Minibinder design against a Rathayibacter DUF86 domain-containing protein

An arginine stands out on the helical face of this Rathayibacter DUF86 domain-containing protein: the starting minibinder meets that one side chain with salt bridges, hydrogen bonding and nonpolar packing. Every structure and binding outcome here is computed, and none is measured.

Target sequence: MTDRAARWLALIVEDCEKARDLVHRGHAAFEEDPALPLAFEALANRIGDLAKRLVHLDPVQFSEPLWSIAAKNRDFIVHHYDIVDRDRLWLTVANDFPSVDELARQKLADSDSDA

Starting binder: MSEKVKKIVDEIIEIVEEARKEGEKGKVKGSGLALDLLLEAVKNILTEEEYKEVEKESVKRALEMQ

Predicted structure:
Amino acid sequence: MTDRAARWLALIVEDCEKARDLVHRGHAAFEEDPALPLAFEALANRIGDLAKRLVHLDPVQFSEPLWSIAAKNRDFIVHHYDIVDRDRLWLTVANDFPSVDELARQKLADSDSDA
Amino acid sequence: MSEKVKKIVDEIIEIVEEARKEGEKGKVKGSGLALDLLLEAVKNILTEEEYKEVEKESVKRALEMQ
Repeated sequence: MTDRAARWLALIVEDCEKARDLVHRGHAAFEEDPALPLAFEALANRIGDLAKRLVHLDPVQFSEPLWSIAAKNRDFIVHHYDIVDRDRLWLTVANDFPSVDELARQKLADSDSDA
Repeated sequence: MSEKVKKIVDEIIEIVEEARKEGEKGKVKGSGLALDLLLEAVKNILTEEEYKEVEKESVKRALEMQ
């Protein structure tokens, strides 16, 4: 695994940890604090961009469907104009990012076996 | 809510719930990425009013799965 891939995976893990901490504040806090939907959008966009970079760099090593799904979500524009758009963002971050975190950590662990 | 809309929502939620169960070890309840892909797929075959009804009810049901 290249140094760039390892760095991008570490950034994904860091962003997923931030998202998890915010999710633990609960959906009610997400509805009441306007900063939270903005933070979720930023995290989703960053994670999706990093996933796209990984797939472009090595599509064989990063062939799991979850990478491509997260990368497609990078182009998803979440509007903050109504409650439904925000709830869709919440469902993505709360339900799917734990799986992205787990996969990124597994890829890093597999690479560390060489050290 | 029309019968067309109800049927589409039921099919979306069935797929989202099945995707949630496919994880051998994980529980991805109400998979947000699967829901987003399905909503985008039906957007092209629905009127704007029908799509908004499908979107609202599908998101509501997905939140209730949690």

That arginine is target R88, surrounded by binder D36 and L39 from helix 2 and Y51, E55 and V59 from helix 3. Early in helix 2, the binder backbone hydrogen bonds to target D96, while the end of helix 3 rests on target L91. Each round mutates the current lead, the best binder so far.

1. L63F in helix 3 and Q66I at the C-terminus are predicted to impair binding severely. Binder L63 lies against target D87 and L91, and Q66 hydrogen bonds to target W90 and N95. An isoleucine side chain cannot form those bonds, and phenylalanine needs more room, but the variant has no reliable pose to show which matters.

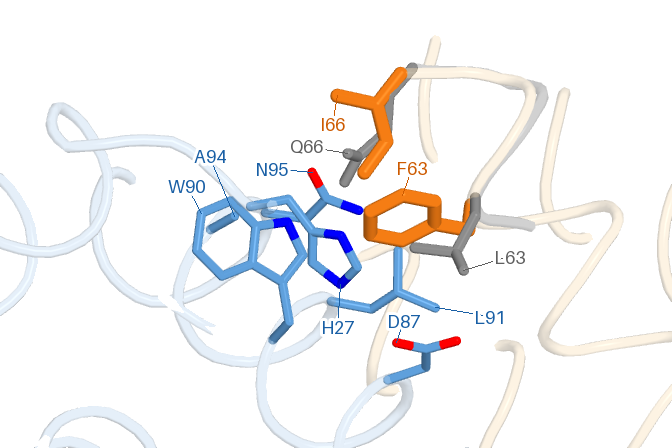
L63F and Q66I near target D87, W90, L91 and N95, with old side chains gray, new ones orange and target residues blue. The close-ups each come from a single predicted structure, whose polar contacts are dashed; a bond that most other predictions lack is treated as absent in the text.

2. With D36P and L39R in helix 2, the design is predicted to bind far worse. It cannot be placed with confidence. Proline removes the carboxylate that engages target R88 and T92 and may distort the helix, while L39R puts a positive charge where leucine touched R88.

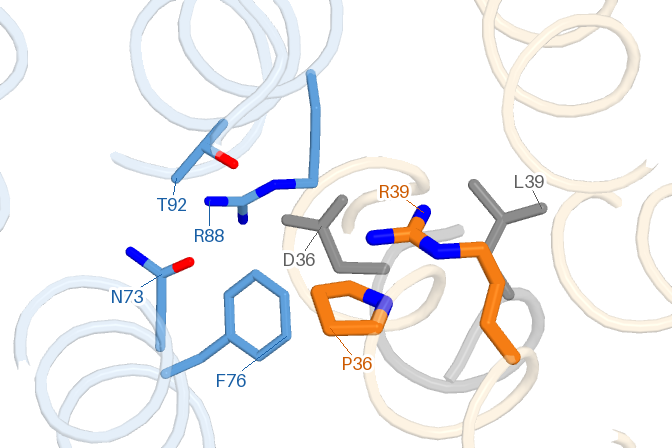
D36P and L39R beside target F76, R88 and T92.

3. V59W, in helix 3, is computed to be strongly unfavorable. The valine fits against target V84, D87 and R88. Tryptophan is probably too bulky for that space, although the variant's position is too uncertain to confirm a clash.

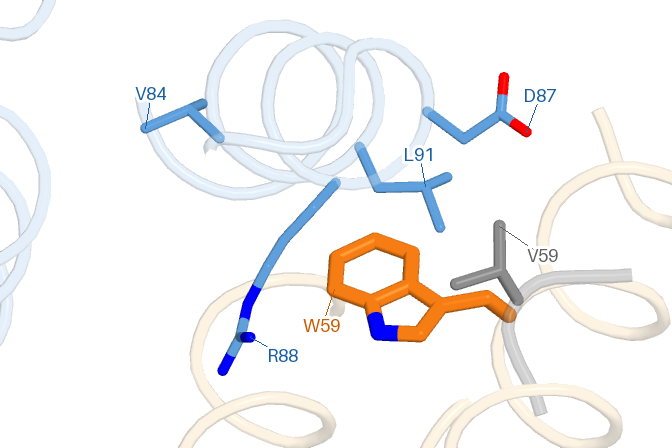
V59W with target V84, D87, R88 and L91.

4. L33S in helix 2 and E55D in helix 3 make the modelled interface deteriorate sharply. No dependable pose emerges. Serine gives up the nonpolar bulk that meets target I69, and the shorter aspartate may fall short of the salt bridge to target R88.

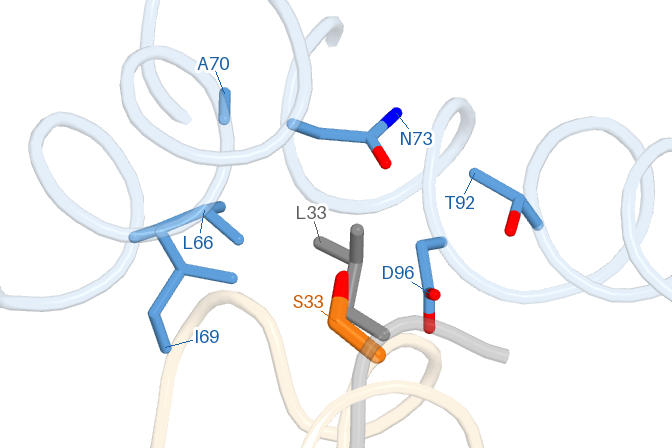
L33S near target I69 and D96, with the variant laid onto the earlier design's pose.

5. V28P, in the loop before helix 2, and L33F are predicted to improve binding greatly. Where leucine touched target I69 and D96, phenylalanine also reaches L66, A70, N73 and T92, keeping the backbone hydrogen bond to D96. Binder residue 28 trades a glancing contact with target S99 for packing against I69, while binder Q66 loses its bond to target N95. The aromatic ring plausibly fills a pocket between target helices, and proline may steady the loop, but their contributions are not separated. Both enter the current lead.

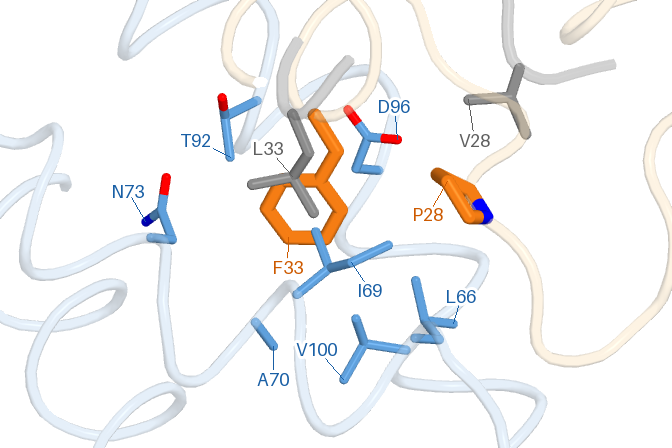
L33F and V28P with target L66, I69, A70, N73 and D96.

6. K25L, in the same loop, is computed to be favorable. Lysine touched only target Q106, whereas leucine also lies against E102 and L103. A branched nonpolar side chain seems to suit that target leucine and the carbon chains of its polar neighbors. K25L is carried forward.

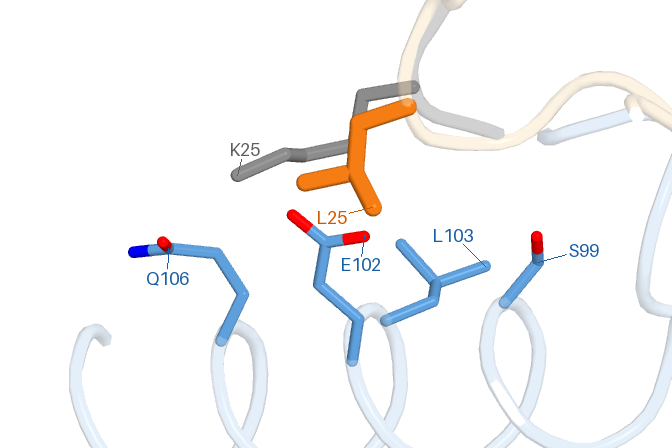
K25L beside target E102, L103 and Q106.

7. D36L leaves predicted binding about the same. In the current lead, the aspartate touches target F76 and forms a salt bridge with R88. Leucine loses the bridge but packs against target K72, N73 and F76. Binder F33 and L37 gain contact with target V100 and K72 respectively, while helix 3 lets go of target V84. Gains and losses appear to cancel, and the mutation is not kept.

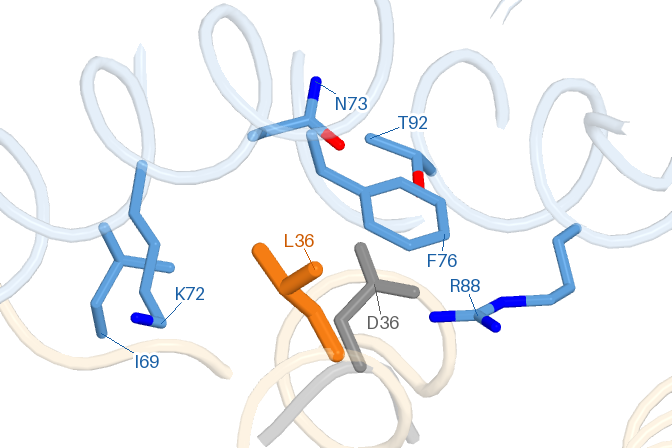
D36L among target K72, N73, F76 and R88.

8. With S31P, A34S and D36L together in helix 2, the modelled interface improves. Proline exchanges serine's hydrogen bond to target N95 for packing against L91 and N95, and its ring is generally well tolerated at the start of a helix. Binder L36 repeats its round 7 contacts, and residue 34 has no consistent target contact in either form. Since D36L alone changed little, S31P is a plausible source of the gain, though it is not isolated. All three join the current lead.

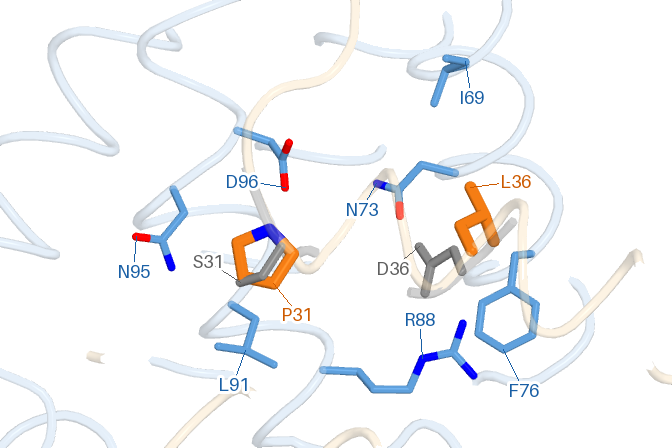
D36L and S31P with target N73, F76, L91 and N95.

9. The P31D variant is predicted to bind far worse. Aspartate still touches target L91 but loses N95. Binder A62 also comes off L91, while binder K27 picks up target P65. A negative charge is probably a poor match beside the target's nonpolar L91 and acidic D96.

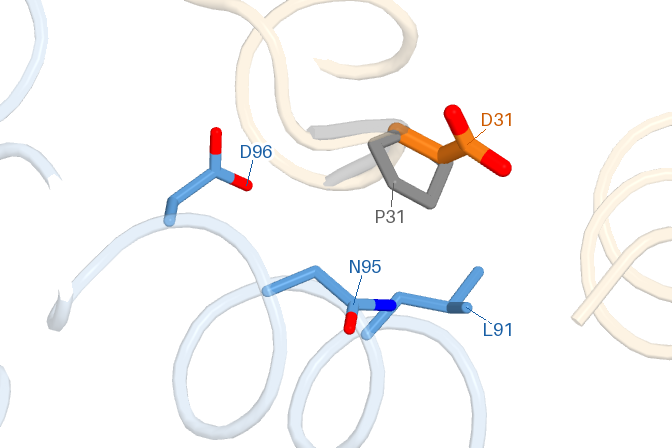
P31D near target L91, N95 and D96.

10. L37P in helix 2, paired with V59Y, is computed to be highly unfavorable. In the current lead, L37 rests on target I69 and K72, and V59 on target D87 and R88; the variant has no trustworthy placement. Proline may break the helix, and tyrosine may crowd the site as suspected for tryptophan.

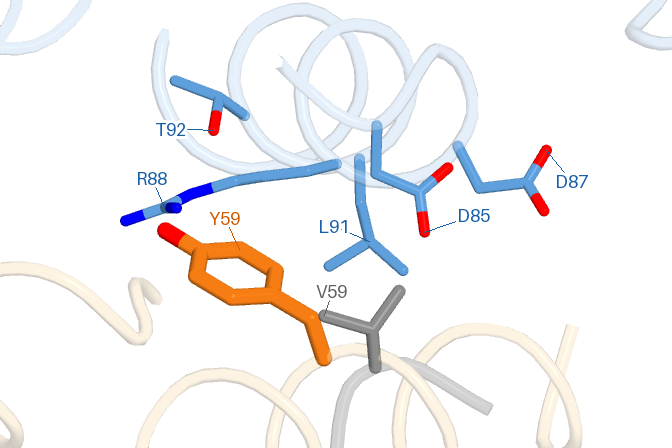
V59Y beside target D87, R88 and L91.

11. F33L, L36A and E55D are predicted to impair binding greatly. Leucine at 33 no longer reaches target L66, A70, F97 or V100. Alanine leaves target K72, N73 and F76 and only grazes R88. Binder D55 loses the R88 salt bridge and sits near the like charge of target D85. Each side chain is smaller, and any of these losses could contribute.

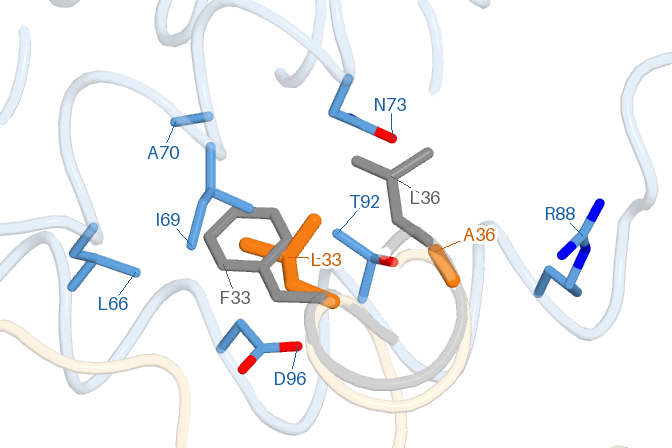
F33L and L36A with target I69, N73, R88 and D96.

12. Under the loop mutation K29R together with L63T, the modelled interface deteriorates markedly. Lysine only brushed target D96 and S99, and arginine settles against I69. Threonine keeps target D87 but loses L91. Binder L25 also parts from target L103 and Q106, and binder G26 loses its backbone hydrogen bond with target L66, so both the loop and helix 3 give up contacts.

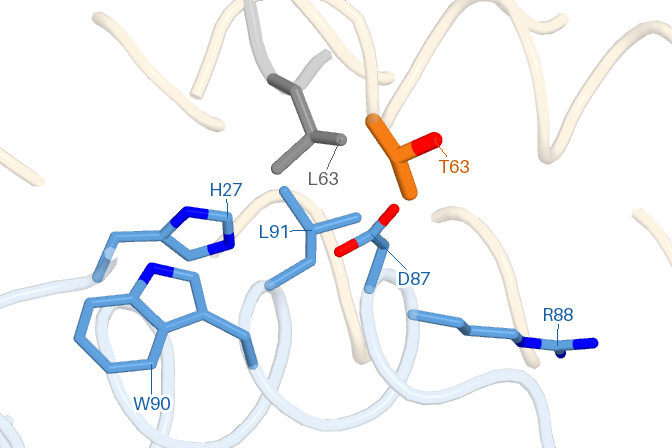
L63T near target D87, W90 and L91.

13. A design carrying F33V and Y51F is predicted to bind much worse. Valine holds none of the phenylalanine's contacts, and binder P31 and L36 lose target L91 and K72 respectively. Binder residue 51 gives up only a faint touch on target R88, so the vacated pocket is the likelier cause.

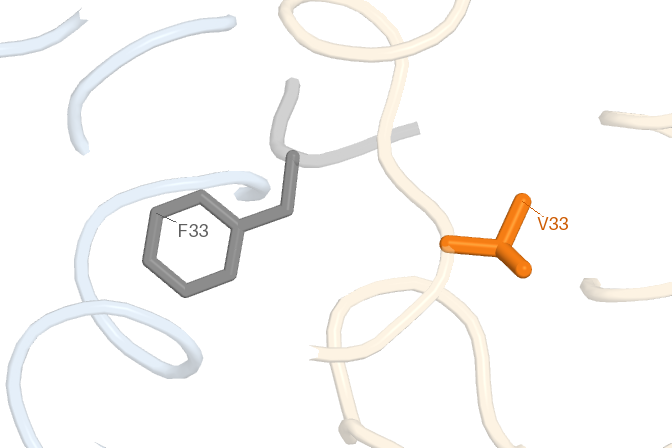
F33V, with the old binder laid onto the new pose.

14. L25H, P28M and L63T are computed to be unfavorable. Histidine merely skims target E102, leaving L103 and Q106, and residue 28 swaps packing on target I69 for a backbone hydrogen bond to S99. The loop appears to rearrange: binder K27 takes over target E102 and L103, and binder G26 loses its bond to target L66. Threonine keeps both target D87 and L91 this time, so the contacts point more toward the loop.

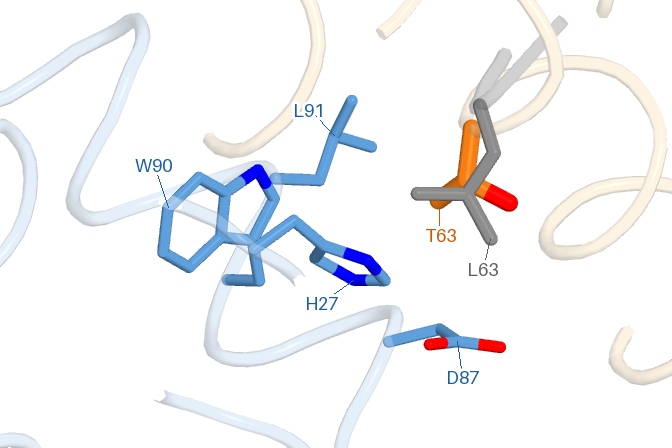
L63T with target H27, D87, W90 and L91.

15. G30L and G32R, where the loop enters helix 2, are predicted to impair binding severely. Both glycines hydrogen bond through their backbones to target D96. Added side chains may obstruct that close approach or disfavor the turn, but the variant yields no credible pose to check.

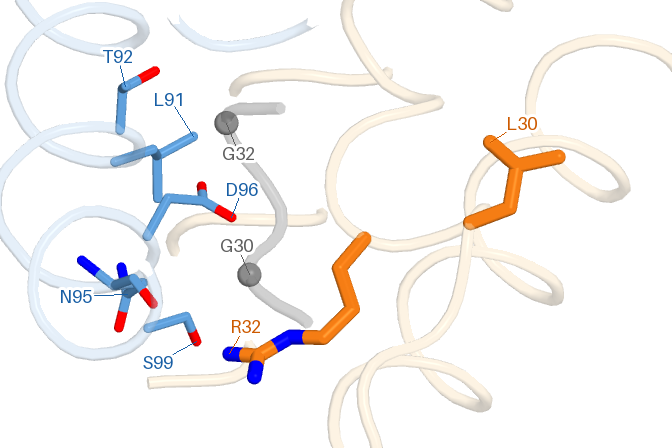
G32R and G30L near target N95, D96 and S99, with the variant laid onto the earlier design's pose.

16. With A62V and L63W at the end of helix 3, the design is predicted to bind worse. Valine keeps alanine's contact with target L91, and tryptophan adds target H27 and W90 to leucine's D87 and L91. The contacts do not explain the decline.

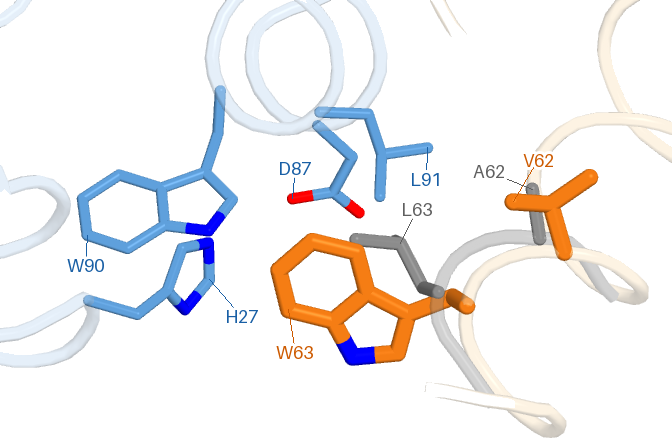
L63W and A62V beside target H27, D87, W90 and L91.

17. P31S, F33L and L36D restore three starting residues, and the modelled interface deteriorates steeply. The pose shifts, binder residues 31 and 33 lose steady contact, and binder L25 leaves target E102, L103 and Q106. Binder D36 forms salt bridges with target R74 and R88 and a hydrogen bond to T92, which apparently cannot make up for the lost packing.

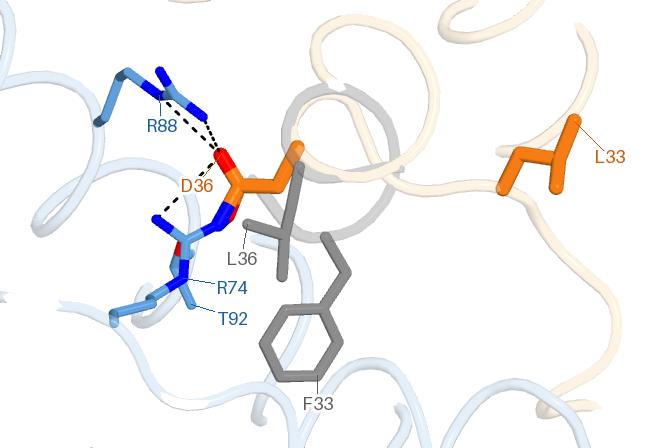
F33L and L36D with target R74, R88 and T92, the old binder laid onto the new pose.

18. K29R alone is computed to be roughly neutral. Arginine replaces lysine's marginal contacts with a hydrogen bond to target S99 and a salt bridge to E102, perhaps gaining little because water competes for these groups. The current lead stays. This casts suspicion on L63T, or the combination, in round 12, although the arginine sits differently there.

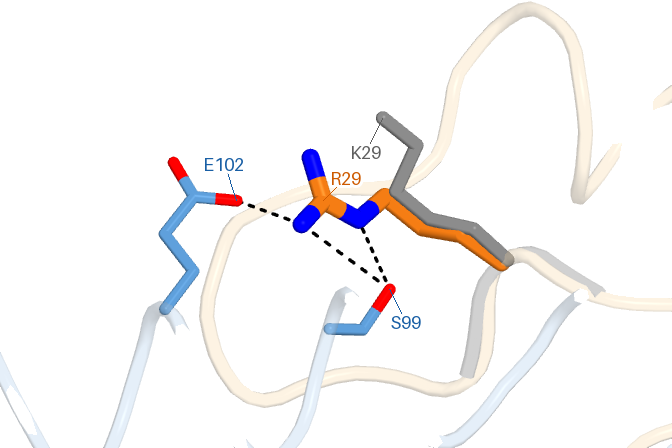
K29R beside target S99 and E102.

19. P28V, L36D and N44P, the last in the loop after helix 2, are predicted to impair binding greatly. Valine loses target I69 and only brushes L66. Aspartate regains the salt bridge to target R88 but leaves K72 and N73, and binder L25 comes away from target E102, L103 and Q106. Binder residue 44 has no steady contact before or after, though proline there could affect the fold.

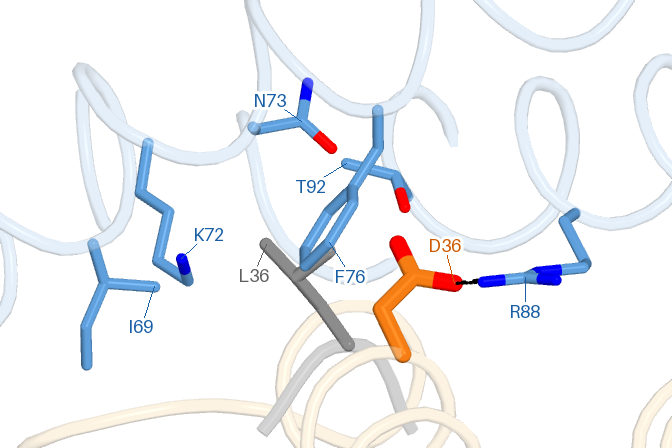
L36D among target K72, N73, F76 and R88.

The best design overall comes from round 8. It carries K25L, V28P, S31P, L33F, A34S and D36L, has a confidently modelled interface, and is predicted to bind far better than the start.

Final binder: MSEKVKKIVDEIIEIVEEARKEGELGKPKGPGFSLLLLLEAVKNILTEEEYKEVEKESVKRALEMQ

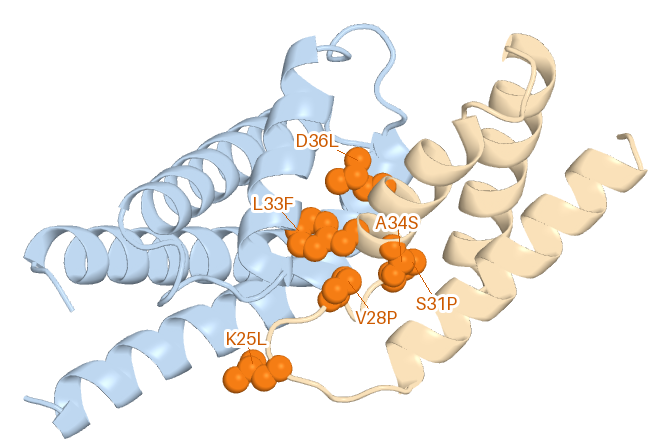
The final complex, with the target pale blue, the binder pale orange and side chains that differ from the start as orange spheres.

The predictions favor a binder centered on phenylalanine at 33, in the pocket lined by target L66, I69, A70, N73, T92, D96, F97 and V100. Every variant that shrinks residue 33 is predicted to bind far worse, although each carries other mutations too. Next to it, binder G30, G32 and F33 offer backbone hydrogen bonds to target D96, and proline at 31 is much preferred to aspartate against target L91 and N95.

Around that center, the favored side chains are mostly nonpolar: leucine at 25 against target L103, proline at 28 against target I69, and leucines at 36 and 37 along the target helix from I69 to F76. At 36, leucine and aspartate fare about equally when compared alone. Helix 3 keeps its starting residues, with glutamate at 55 reaching target R88, compact valine at 59 beside it, alanine at 62 and leucine at 63 on target L91. The terminal glutamine hydrogen bonds to target N95.

The predictions argue most directly against a negative charge at binder position 31 and a large aromatic at 59. Combined mutations also caution against proline at 36 or 37, side chains at 30 and 32, a shorter acid at 55, and replacing leucine at 63. An added salt bridge or a bigger side chain does not by itself improve predicted binding here.